The starting design was an antibody Fv set against the FimD/PapC C-terminal domain-containing protein from Klebsiella pneumoniae, with all six CDR loops reaching a surface of strands and the loops between them.

Target sequence: KLESLPVRANYAGNIGRRALIQLEMPGDKPVPYGSTVTIKNSANTQANIVSDEGMVYLSGLQDSGELLVLWGQRQDQRCNATYQLLPTQGSLTTSKAICR

Starting design: VH: QVQLQQSGAELAKPGASVNLSCKASGYNFTSHLLHWVKQRPGQGLEWIGYIFPLDDITSYNQQFKDKATLTADKSSSTAYMQLSRLTYEDSSVYYCARLPPFPTRYSQLPNVWGTGTTVTVSS VL: DVLMTQIPLSLPVSLGDQASISCRSSQNLLDYNGNTYLEWYLQKPGQSPKLLIYKTSNRFSGVPDRFSGSGSGTDFTLKISRVEAEDLGVYYCFQQLNNLYTFGSGTKLEIK

Modelled complex:
Amino acid sequence: KLESLPVRANYAGNIGRRALIQLEMPGDKPVPYGSTVTIKNSANTQANIVSDEGMVYLSGLQDSGELLVLWGQRQDQRCNATYQLLPTQGSLTTSKAICR
Amino acid sequence: QVQLQQSGAELAKPGASVNLSCKASGYNFTSHLLHWVKQRPGQGLEWIGYIFPLDDITSYNQQFKDKATLTADKSSSTAYMQLSRLTYEDSSVYYCARLPPFPTRYSQLPNVWGTGTTVTVSS
Amino acid sequence: DVLMTQIPLSLPVSLGDQASISCRSSQNLLDYNGNTYLEWYLQKPGQSPKLLIYKTSNRFSGVPDRFSGSGSGTDFTLKISRVEAEDLGVYYCFQQLNNLYTFGSGTKLEIK
């Protein structure tokens, strides 16, 4: 049994959910290594860097939302992903998101 | 190339503690979960828990919550597991492993397991 | 906690036989996105476990097509259509759901 931790706090911190998200493009192809990821419409505008196999760590997340993923300046070097984080008893959620 | 190098065999007495290490190389240590797994002789694999080294976030199998403590040192890319209050049932091989959470046909870094550390608890 | 039970614990076969190994979970393994992350590993003597099947039914790179996985919900099966000597060892199912990770109890495939 995993220990339950708050997903969200009501104090004046920038505390949200934390997730290790595996980002994939259609067809199960991972998002490129080195891509930058930002959380759309969030006060937390920090970009995070995709590691191998499309893995990126993000904090300050809502239960669901949108991500912008970029690996270049052209329109075909970006994609958008929607994430959905299920309730969890741990402080970190692992999740997969399709980036289109 | 991705590698997990584990520390050498441990001999301990009942009631003692041991610390096992797992040094990672060839990948971004802080961007992936690192799992620990127990395998007693002639028995199956038991998942102990994982650590996410960036923030020392851990998750434990309930059976091991009071037995194992997982930590990591980001500067040396090394994960540690302390086993406390050892009993004879703790005699086992212990593996660290990087397991992909969502494998696909495009996974280029297959499951990586350490070589295992044997812990022997005897009087 | 998710419990994973394998049947049988020991499976003696002759080379060339078909083998079938069952794995049952205590909970439905279908995740929010409609995927079932149930994997099968083979551990040969003296070696670390190696991935055979991922996401219930997909063979990992380099795994012979005599291996197939199937199942849904709580009941899963690994089949080997024609057992070869290199297939001997202990097979484990392994699940990930909602940050819970569990190996099955193991099935030893061995020669009669």

Numbering runs sequentially along each chain, not by an antibody scheme. Binder residues are marked heavy or light, and all others belong to the target.

Heavy Phe52 lay against Leu20, Tyr57 and Leu92, while heavy Asp55 formed a salt bridge with Arg18. Heavy His32 hydrogen-bonded to Asp52, and heavy Phe102 rested on Gln22 and the stretch from Thr94 to Lys96. The light chain met that same stretch, along with Gln84 and Leu86. All structures and outcomes here came from computation, and none was measured in an experiment.

Round 1 combined heavy Leu54Ile with light Asn98Ile, and predicted binding was about the same. In CDR-H2, the isoleucine leaned on Tyr57 as the leucine had. In CDR-L3, an asparagine that only grazed Leu86 and Thr88 gave way to a nonpolar contact with Leu86. Losses elsewhere, including the salt bridge from heavy Arg98 to Asp52, may have offset this. Neither replacement was kept.

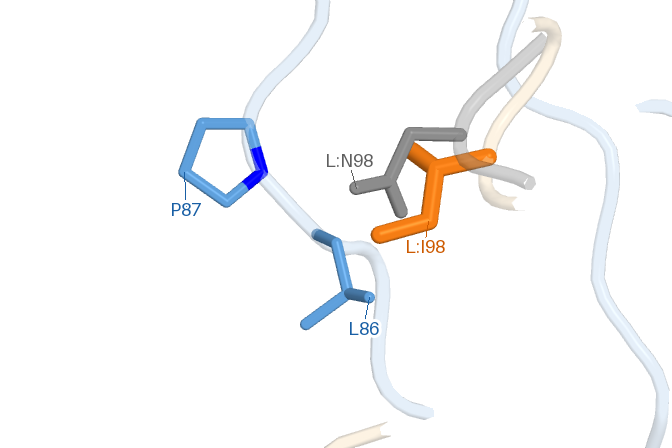
Light Asn98Ile beside Leu86 and Pro87, with the old side chain gray, the new one orange and target residues blue. The close-ups each come from a single predicted structure, whose polar contacts are dashed; the text goes by what most predictions agree on, which may be fewer bonds.

In round 2, heavy His32Arg and heavy Ile57Lys made the design far less likely to bind, by the model. The variant could not be placed reliably, so only the old contacts offer clues. The CDR-H1 histidine had fitted against Asp52 and Met55, where arginine may be too long. The isoleucine had touched Arg18 and Leu92, and lysine there might be repelled by Arg18.

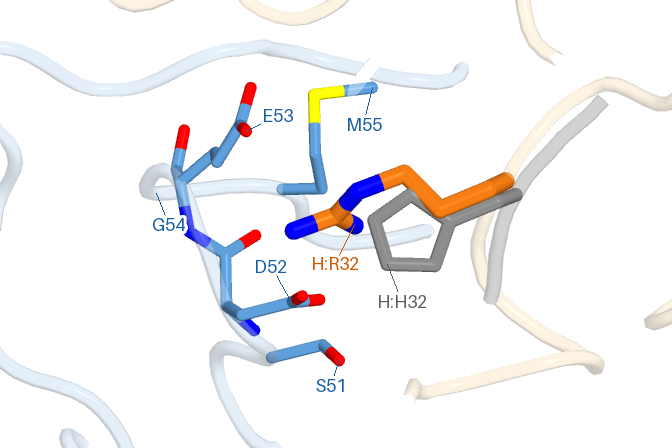
Heavy His32Arg laid onto the earlier pose, with target residues Ser51 through Met55.

Round 3 brought heavy Pro100Leu and light Asn33His, and the design ranked far higher. The CDR-H3 proline had made no lasting contact, whereas leucine reached Gln22, Glu53 and Met55. In CDR-L1, the asparagine had only skimmed Lys96, and histidine settled against Gln84. Heavy Asn28 and heavy Ser31 also gained hydrogen bonds to Asp52 and Ser51, respectively. Both larger side chains plausibly covered unused surface, though their contributions could not be separated. Both were carried forward.

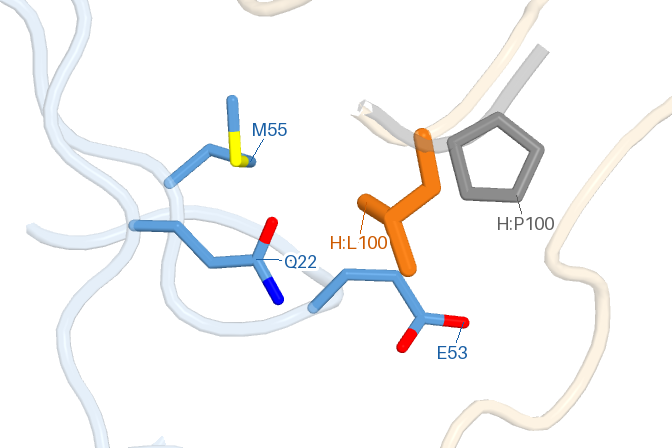
Heavy Pro100Leu with target Gln22, Glu53 and Met55.

Heavy Asp55Trp and heavy Thr104His followed in round 4, with predicted affinity far below that of the best design so far. No dependable pose emerged. The aspartate had paired with Arg18 and hydrogen-bonded to Tyr57, and the threonine had bonded to the backbone of Asp28. A bulky, neutral tryptophan cannot form that salt bridge, which probably explains part of the drop.

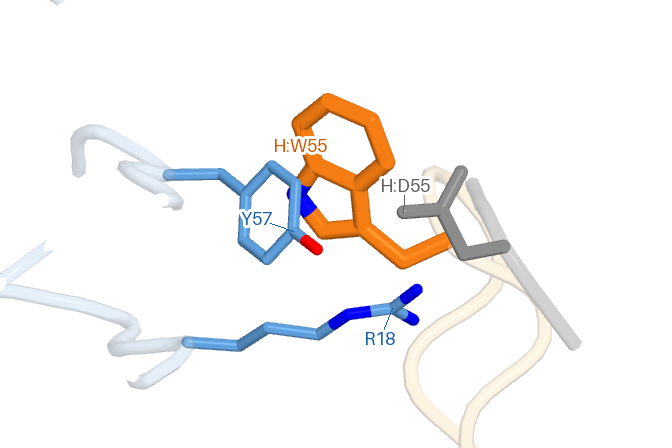
Heavy Asp55Trp laid onto the earlier pose, near target Arg18 and Tyr57.

Round 5 paired heavy His32Leu with light Tyr37Arg and was computed to be highly unfavorable. Again the placement was uncertain. Leucine cannot reproduce the histidine's hydrogen bond to Asp52, and arginine put a positive charge where tyrosine had hydrogen-bonded to Lys96. Either mismatch could have been responsible.

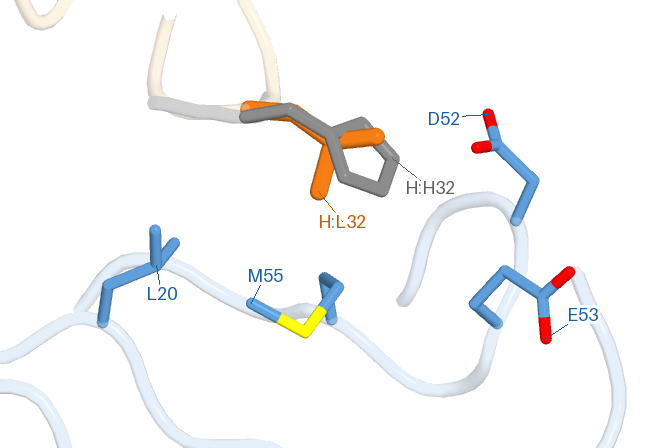
Heavy His32Leu laid onto the earlier pose, among target Leu20, Asp52, Glu53 and Met55.

With heavy Tyr50Asn and heavy Phe102Gly in round 6, predicted binding was much weaker. The tyrosine had only brushed Leu92, and asparagine made no consistent contact. Glycine kept the backbone hydrogen bond to Gln22 but gave up the ring's packing against Gln22, Thr94, Ser95 and Lys96. Heavy Leu100 also came away from Gln22 and Met55, suggesting that the ring helped hold CDR-H3 in position.

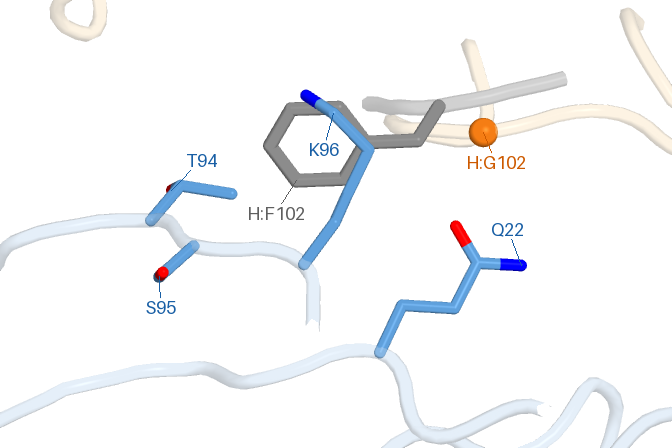
Heavy Phe102Gly with target Gln22, Thr94, Ser95 and Lys96.

Round 7 introduced heavy His32Lys and light Leu100Tyr, and the variant ranked lower. Lysine formed a salt bridge with Asp52, bonded to Ser51 and stayed on Met55, but lacked the histidine's packing against Asp52 and Glu53. The backbone bond between heavy Asn28 and Asp52 also went. In CDR-L3, the tyrosine lost the leucine's faint touch on Gln89. A new charge pair apparently did not make up for the altered fit.

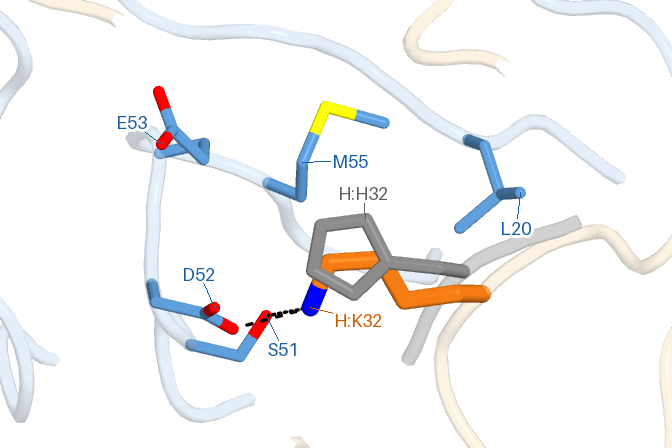
Heavy His32Lys with target Leu20, Ser51, Asp52, Glu53 and Met55.

Heavy Phe102Leu and heavy Leu109Gln, in round 8, lowered predicted affinity sharply. The new leucine held Gln22 and Lys96 but did not reach Thr94 or Ser95, and heavy Leu100 again left Gln22 and Met55. At heavy position 109, the backbone hydrogen bond to Glu53 was lost. As in round 6, the broad phenylalanine ring seemed hard to replace, even with another hydrophobic side chain.

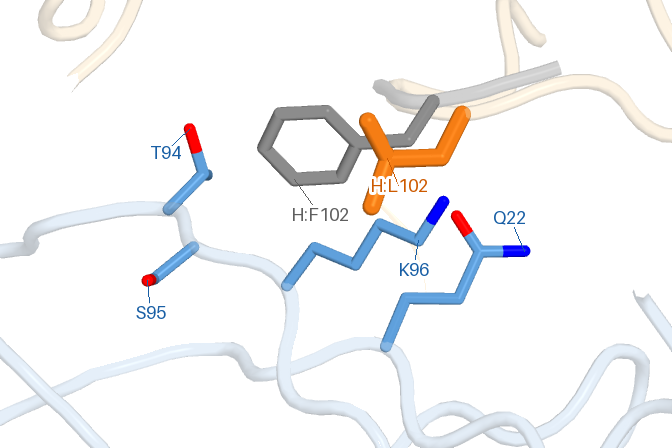
Heavy Phe102Leu against target Gln22, Thr94, Ser95 and Lys96.

Round 9 tried heavy Phe52Tyr with heavy Pro101Gln, and by the model the result was much less likely to bind. Tyrosine kept Leu20 but traded Tyr57 and Leu92 for Met55 and a hydrogen bond to Ser51. Glutamine touched Met55 as proline had, while CDR-H1 lost contacts with Ser51, Asp52 and Met55. The hydroxyl may have drawn the ring off its nonpolar patch, and removing proline may have loosened CDR-H3.

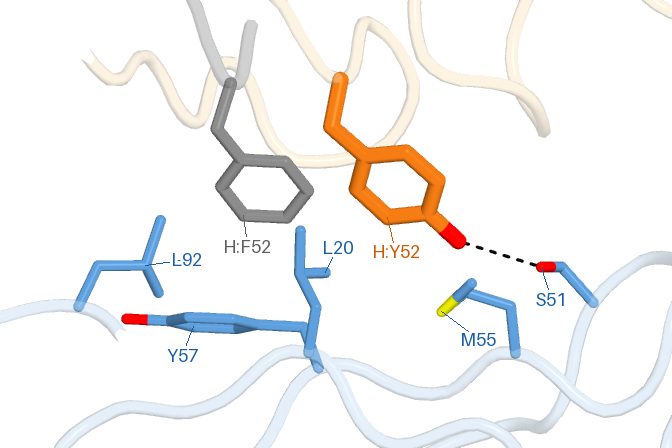
Heavy Phe52Tyr with target Leu20, Ser51, Met55, Tyr57 and Leu92.

In round 10, heavy Phe52Ile and heavy Leu100Asn ranked far lower. Isoleucine retained Tyr57 and Leu92 but fell short of Leu20. Asparagine offered a hydrogen bond to Glu53 in place of the leucine's packing across Gln22, Glu53 and Met55. Both replacements reduced nonpolar coverage, a likely cause of the decline.

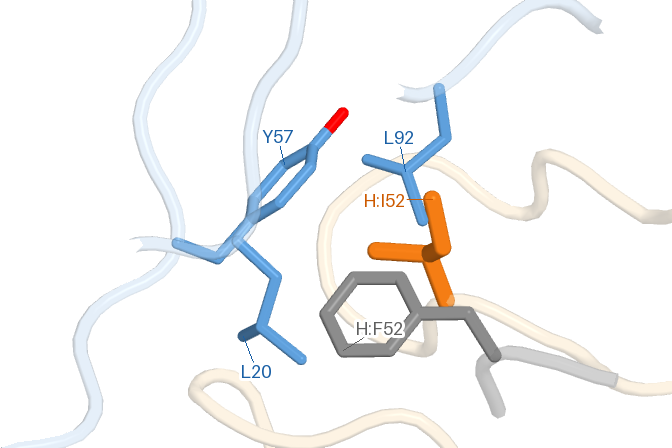
Heavy Phe52Ile beside target Leu20, Tyr57 and Leu92.

Heavy Asn28Ile and light Tyr32Phe made up round 11, which left predicted affinity essentially unchanged. Isoleucine exchanged hydrogen bonds with Ser51 and Asp52 for packing against target Tyr33 and Asp52, perhaps an even trade. Phenylalanine stayed on Gln84 but no longer met Leu86. The pair was not retained.

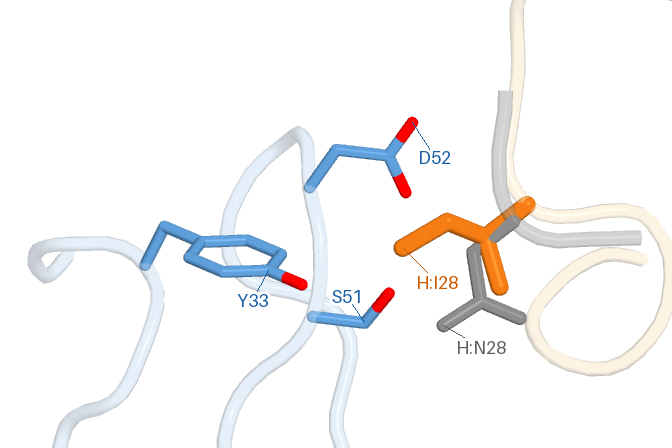
Heavy Asn28Ile with target Tyr33, Ser51 and Asp52.

Round 12 joined the reversion heavy Leu100Pro to light Tyr32Ile, and predicted binding became far weaker. Isoleucine preserved the tyrosine's contacts with Gln84 and Leu86. Proline, however, hardly reached Glu53 and left Gln22 and Met55 altogether, while heavy Thr104 lost hold of Asp28. This pointed to the leucine as an important part of round 3, although it was never changed alone.

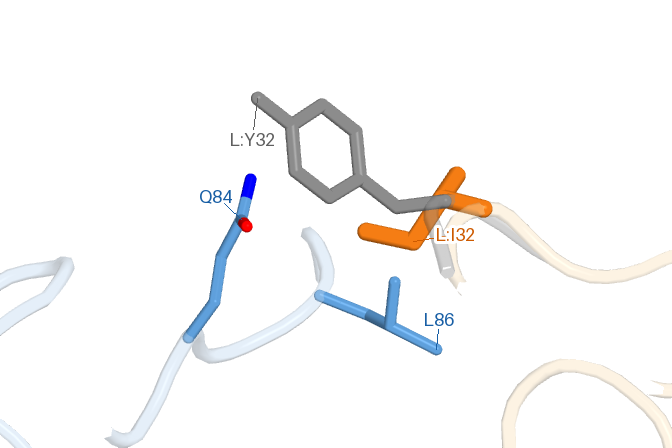
Light Tyr32Ile beside target Gln84 and Leu86.

With heavy Asp55Glu and heavy Pro110Lys in round 13, predicted affinity was higher. Glutamate kept the salt bridge to Arg18 and still lay against Tyr57, though without the hydrogen bond. Neither proline nor lysine at heavy position 110 had a persistent target contact, and heavy Leu100 slipped off Met55. The contacts did not explain the gain, which might reflect glutamate's longer reach or a change in CDR-H3 shape. Both replacements entered the best design so far.

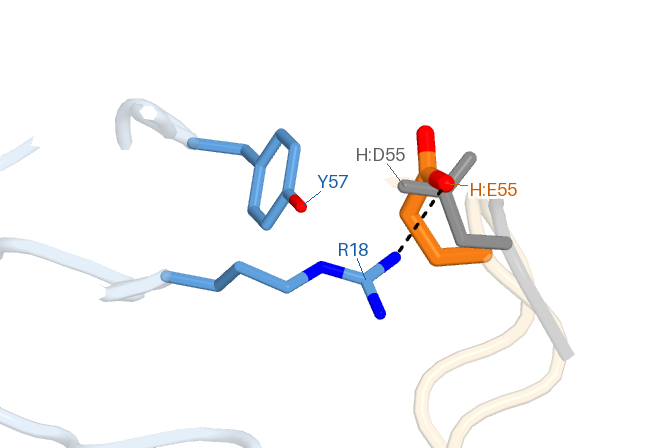
Heavy Asp55Glu with target Arg18 and Tyr57.

Round 14, heavy Ile57Tyr with light Asn98Leu, ranked about level with that design. The tyrosine stayed on Leu92 and gained packing and a hydrogen bond at the Ser91 backbone, but gave up the isoleucine's contact with Arg18, so the effects may have cancelled. Leucine met Leu86 just as asparagine had. Neither was adopted.

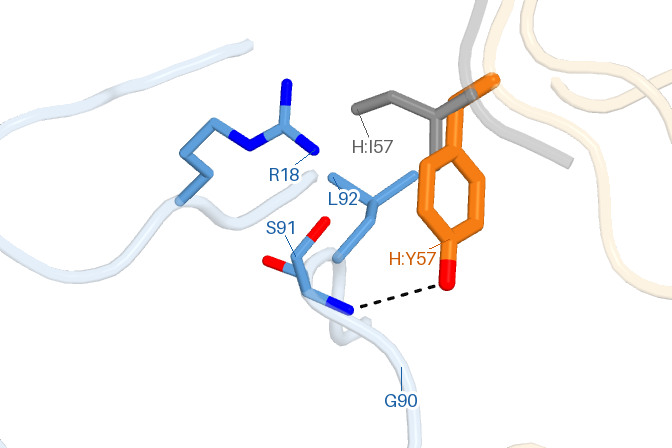
Heavy Ile57Tyr with target Arg18, Gly90, Ser91 and Leu92.

In round 15, heavy His32Arg and heavy Thr104Tyr were computed to be strongly unfavorable. Arginine touched only Met55, losing the histidine's hydrogen bond to Asp52 and its packing against Asp52 and Glu53. Despite its charge, it formed no salt bridge with either. Tyrosine rested on Asp28 as threonine had, which made the arginine the likelier cause.

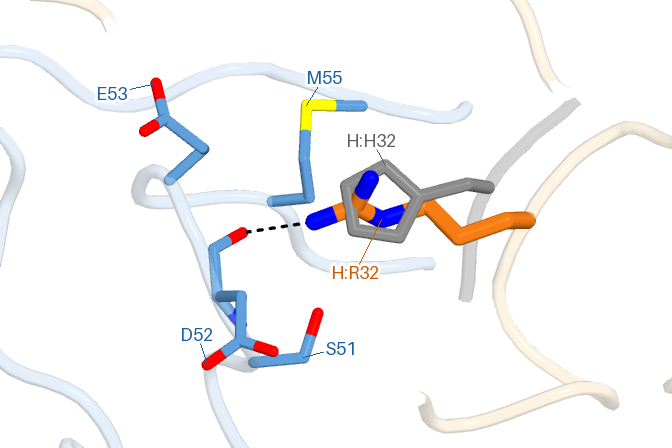
Heavy His32Arg with target Ser51, Asp52, Glu53 and Met55.

Round 16 tested heavy Leu54Phe and heavy Leu109Glu, with no appreciable change in predicted binding. Phenylalanine took over the leucine's contact with Tyr57, and heavy Glu55 gained a hydrogen bond to that residue. Heavy position 109 had no stable contact before or after. Both sites appeared tolerant, and neither replacement was kept.

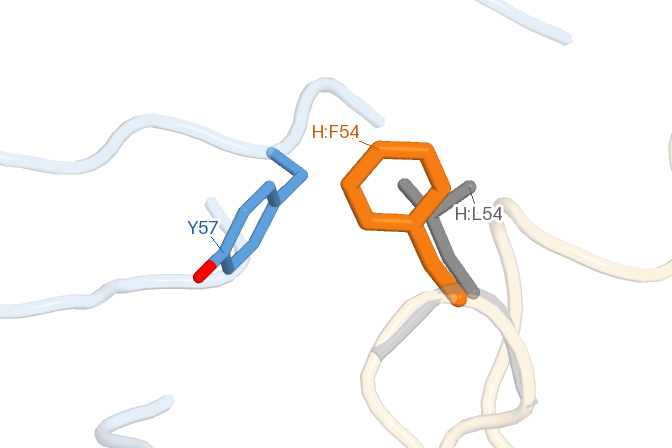
Heavy Leu54Phe against target Tyr57.

The best design overall came from round 13 and ranked far higher than the start. It carried heavy Asp55Glu, heavy Pro100Leu, heavy Pro110Lys and light Asn33His. In its confidently predicted interface, light His33 hydrogen-bonded to the backbone of Lys96.

Final design: VH: QVQLQQSGAELAKPGASVNLSCKASGYNFTSHLLHWVKQRPGQGLEWIGYIFPLEDITSYNQQFKDKATLTADKSSSTAYMQLSRLTYEDSSVYYCARLLPFPTRYSQLKNVWGTGTTVTVSS VL: DVLMTQIPLSLPVSLGDQASISCRSSQNLLDYHGNTYLEWYLQKPGQSPKLLIYKTSNRFSGVPDRFSGSGSGTDFTLKISRVEAEDLGVYYCFQQLNNLYTFGSGTKLEIK

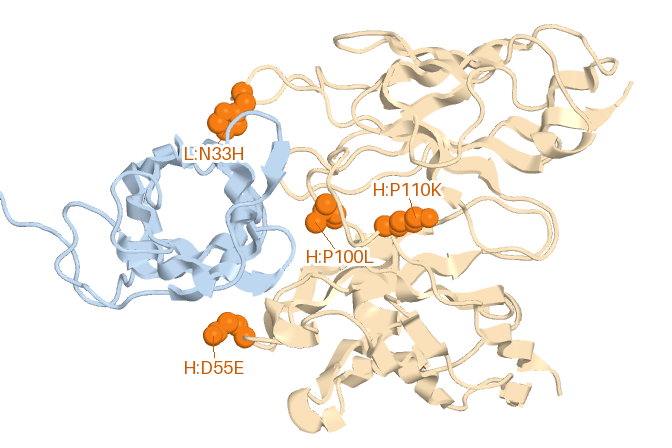
The whole final complex, with the target pale blue, the binder pale orange and side chains that differ from the start as orange spheres.

Because replacements came in pairs, the preferences at single positions remain inferences. The predictions favored broad nonpolar side chains at three sites: phenylalanine at heavy 52 spanning Leu20, Tyr57 and Leu92; phenylalanine at heavy 102 covering Gln22 and Thr94 to Lys96; and leucine at heavy 100 against Gln22 and Glu53. Around these they favored histidine at heavy 32 for Asp52, an acidic side chain at heavy 55 for Arg18, and histidine at light 33 and tyrosine at light 37 as hydrogen-bond partners for Lys96. Heavy 28, heavy 54, heavy 57 and light 98 accepted other hydrophobic or aromatic residues without a clear gain.

The predictions disfavored shrinking either phenylalanine, adding a hydroxyl at heavy 52, putting proline or asparagine at heavy 100, and exchanging the acid at heavy 55 for tryptophan. They also ran against new positive charges facing Arg18 or Lys96. At heavy 32, every variant with leucine, lysine or arginine ranked lower, suggesting that histidine's shape and hydrogen bond suited the acidic Asp52 and Glu53 better than an opposite charge alone.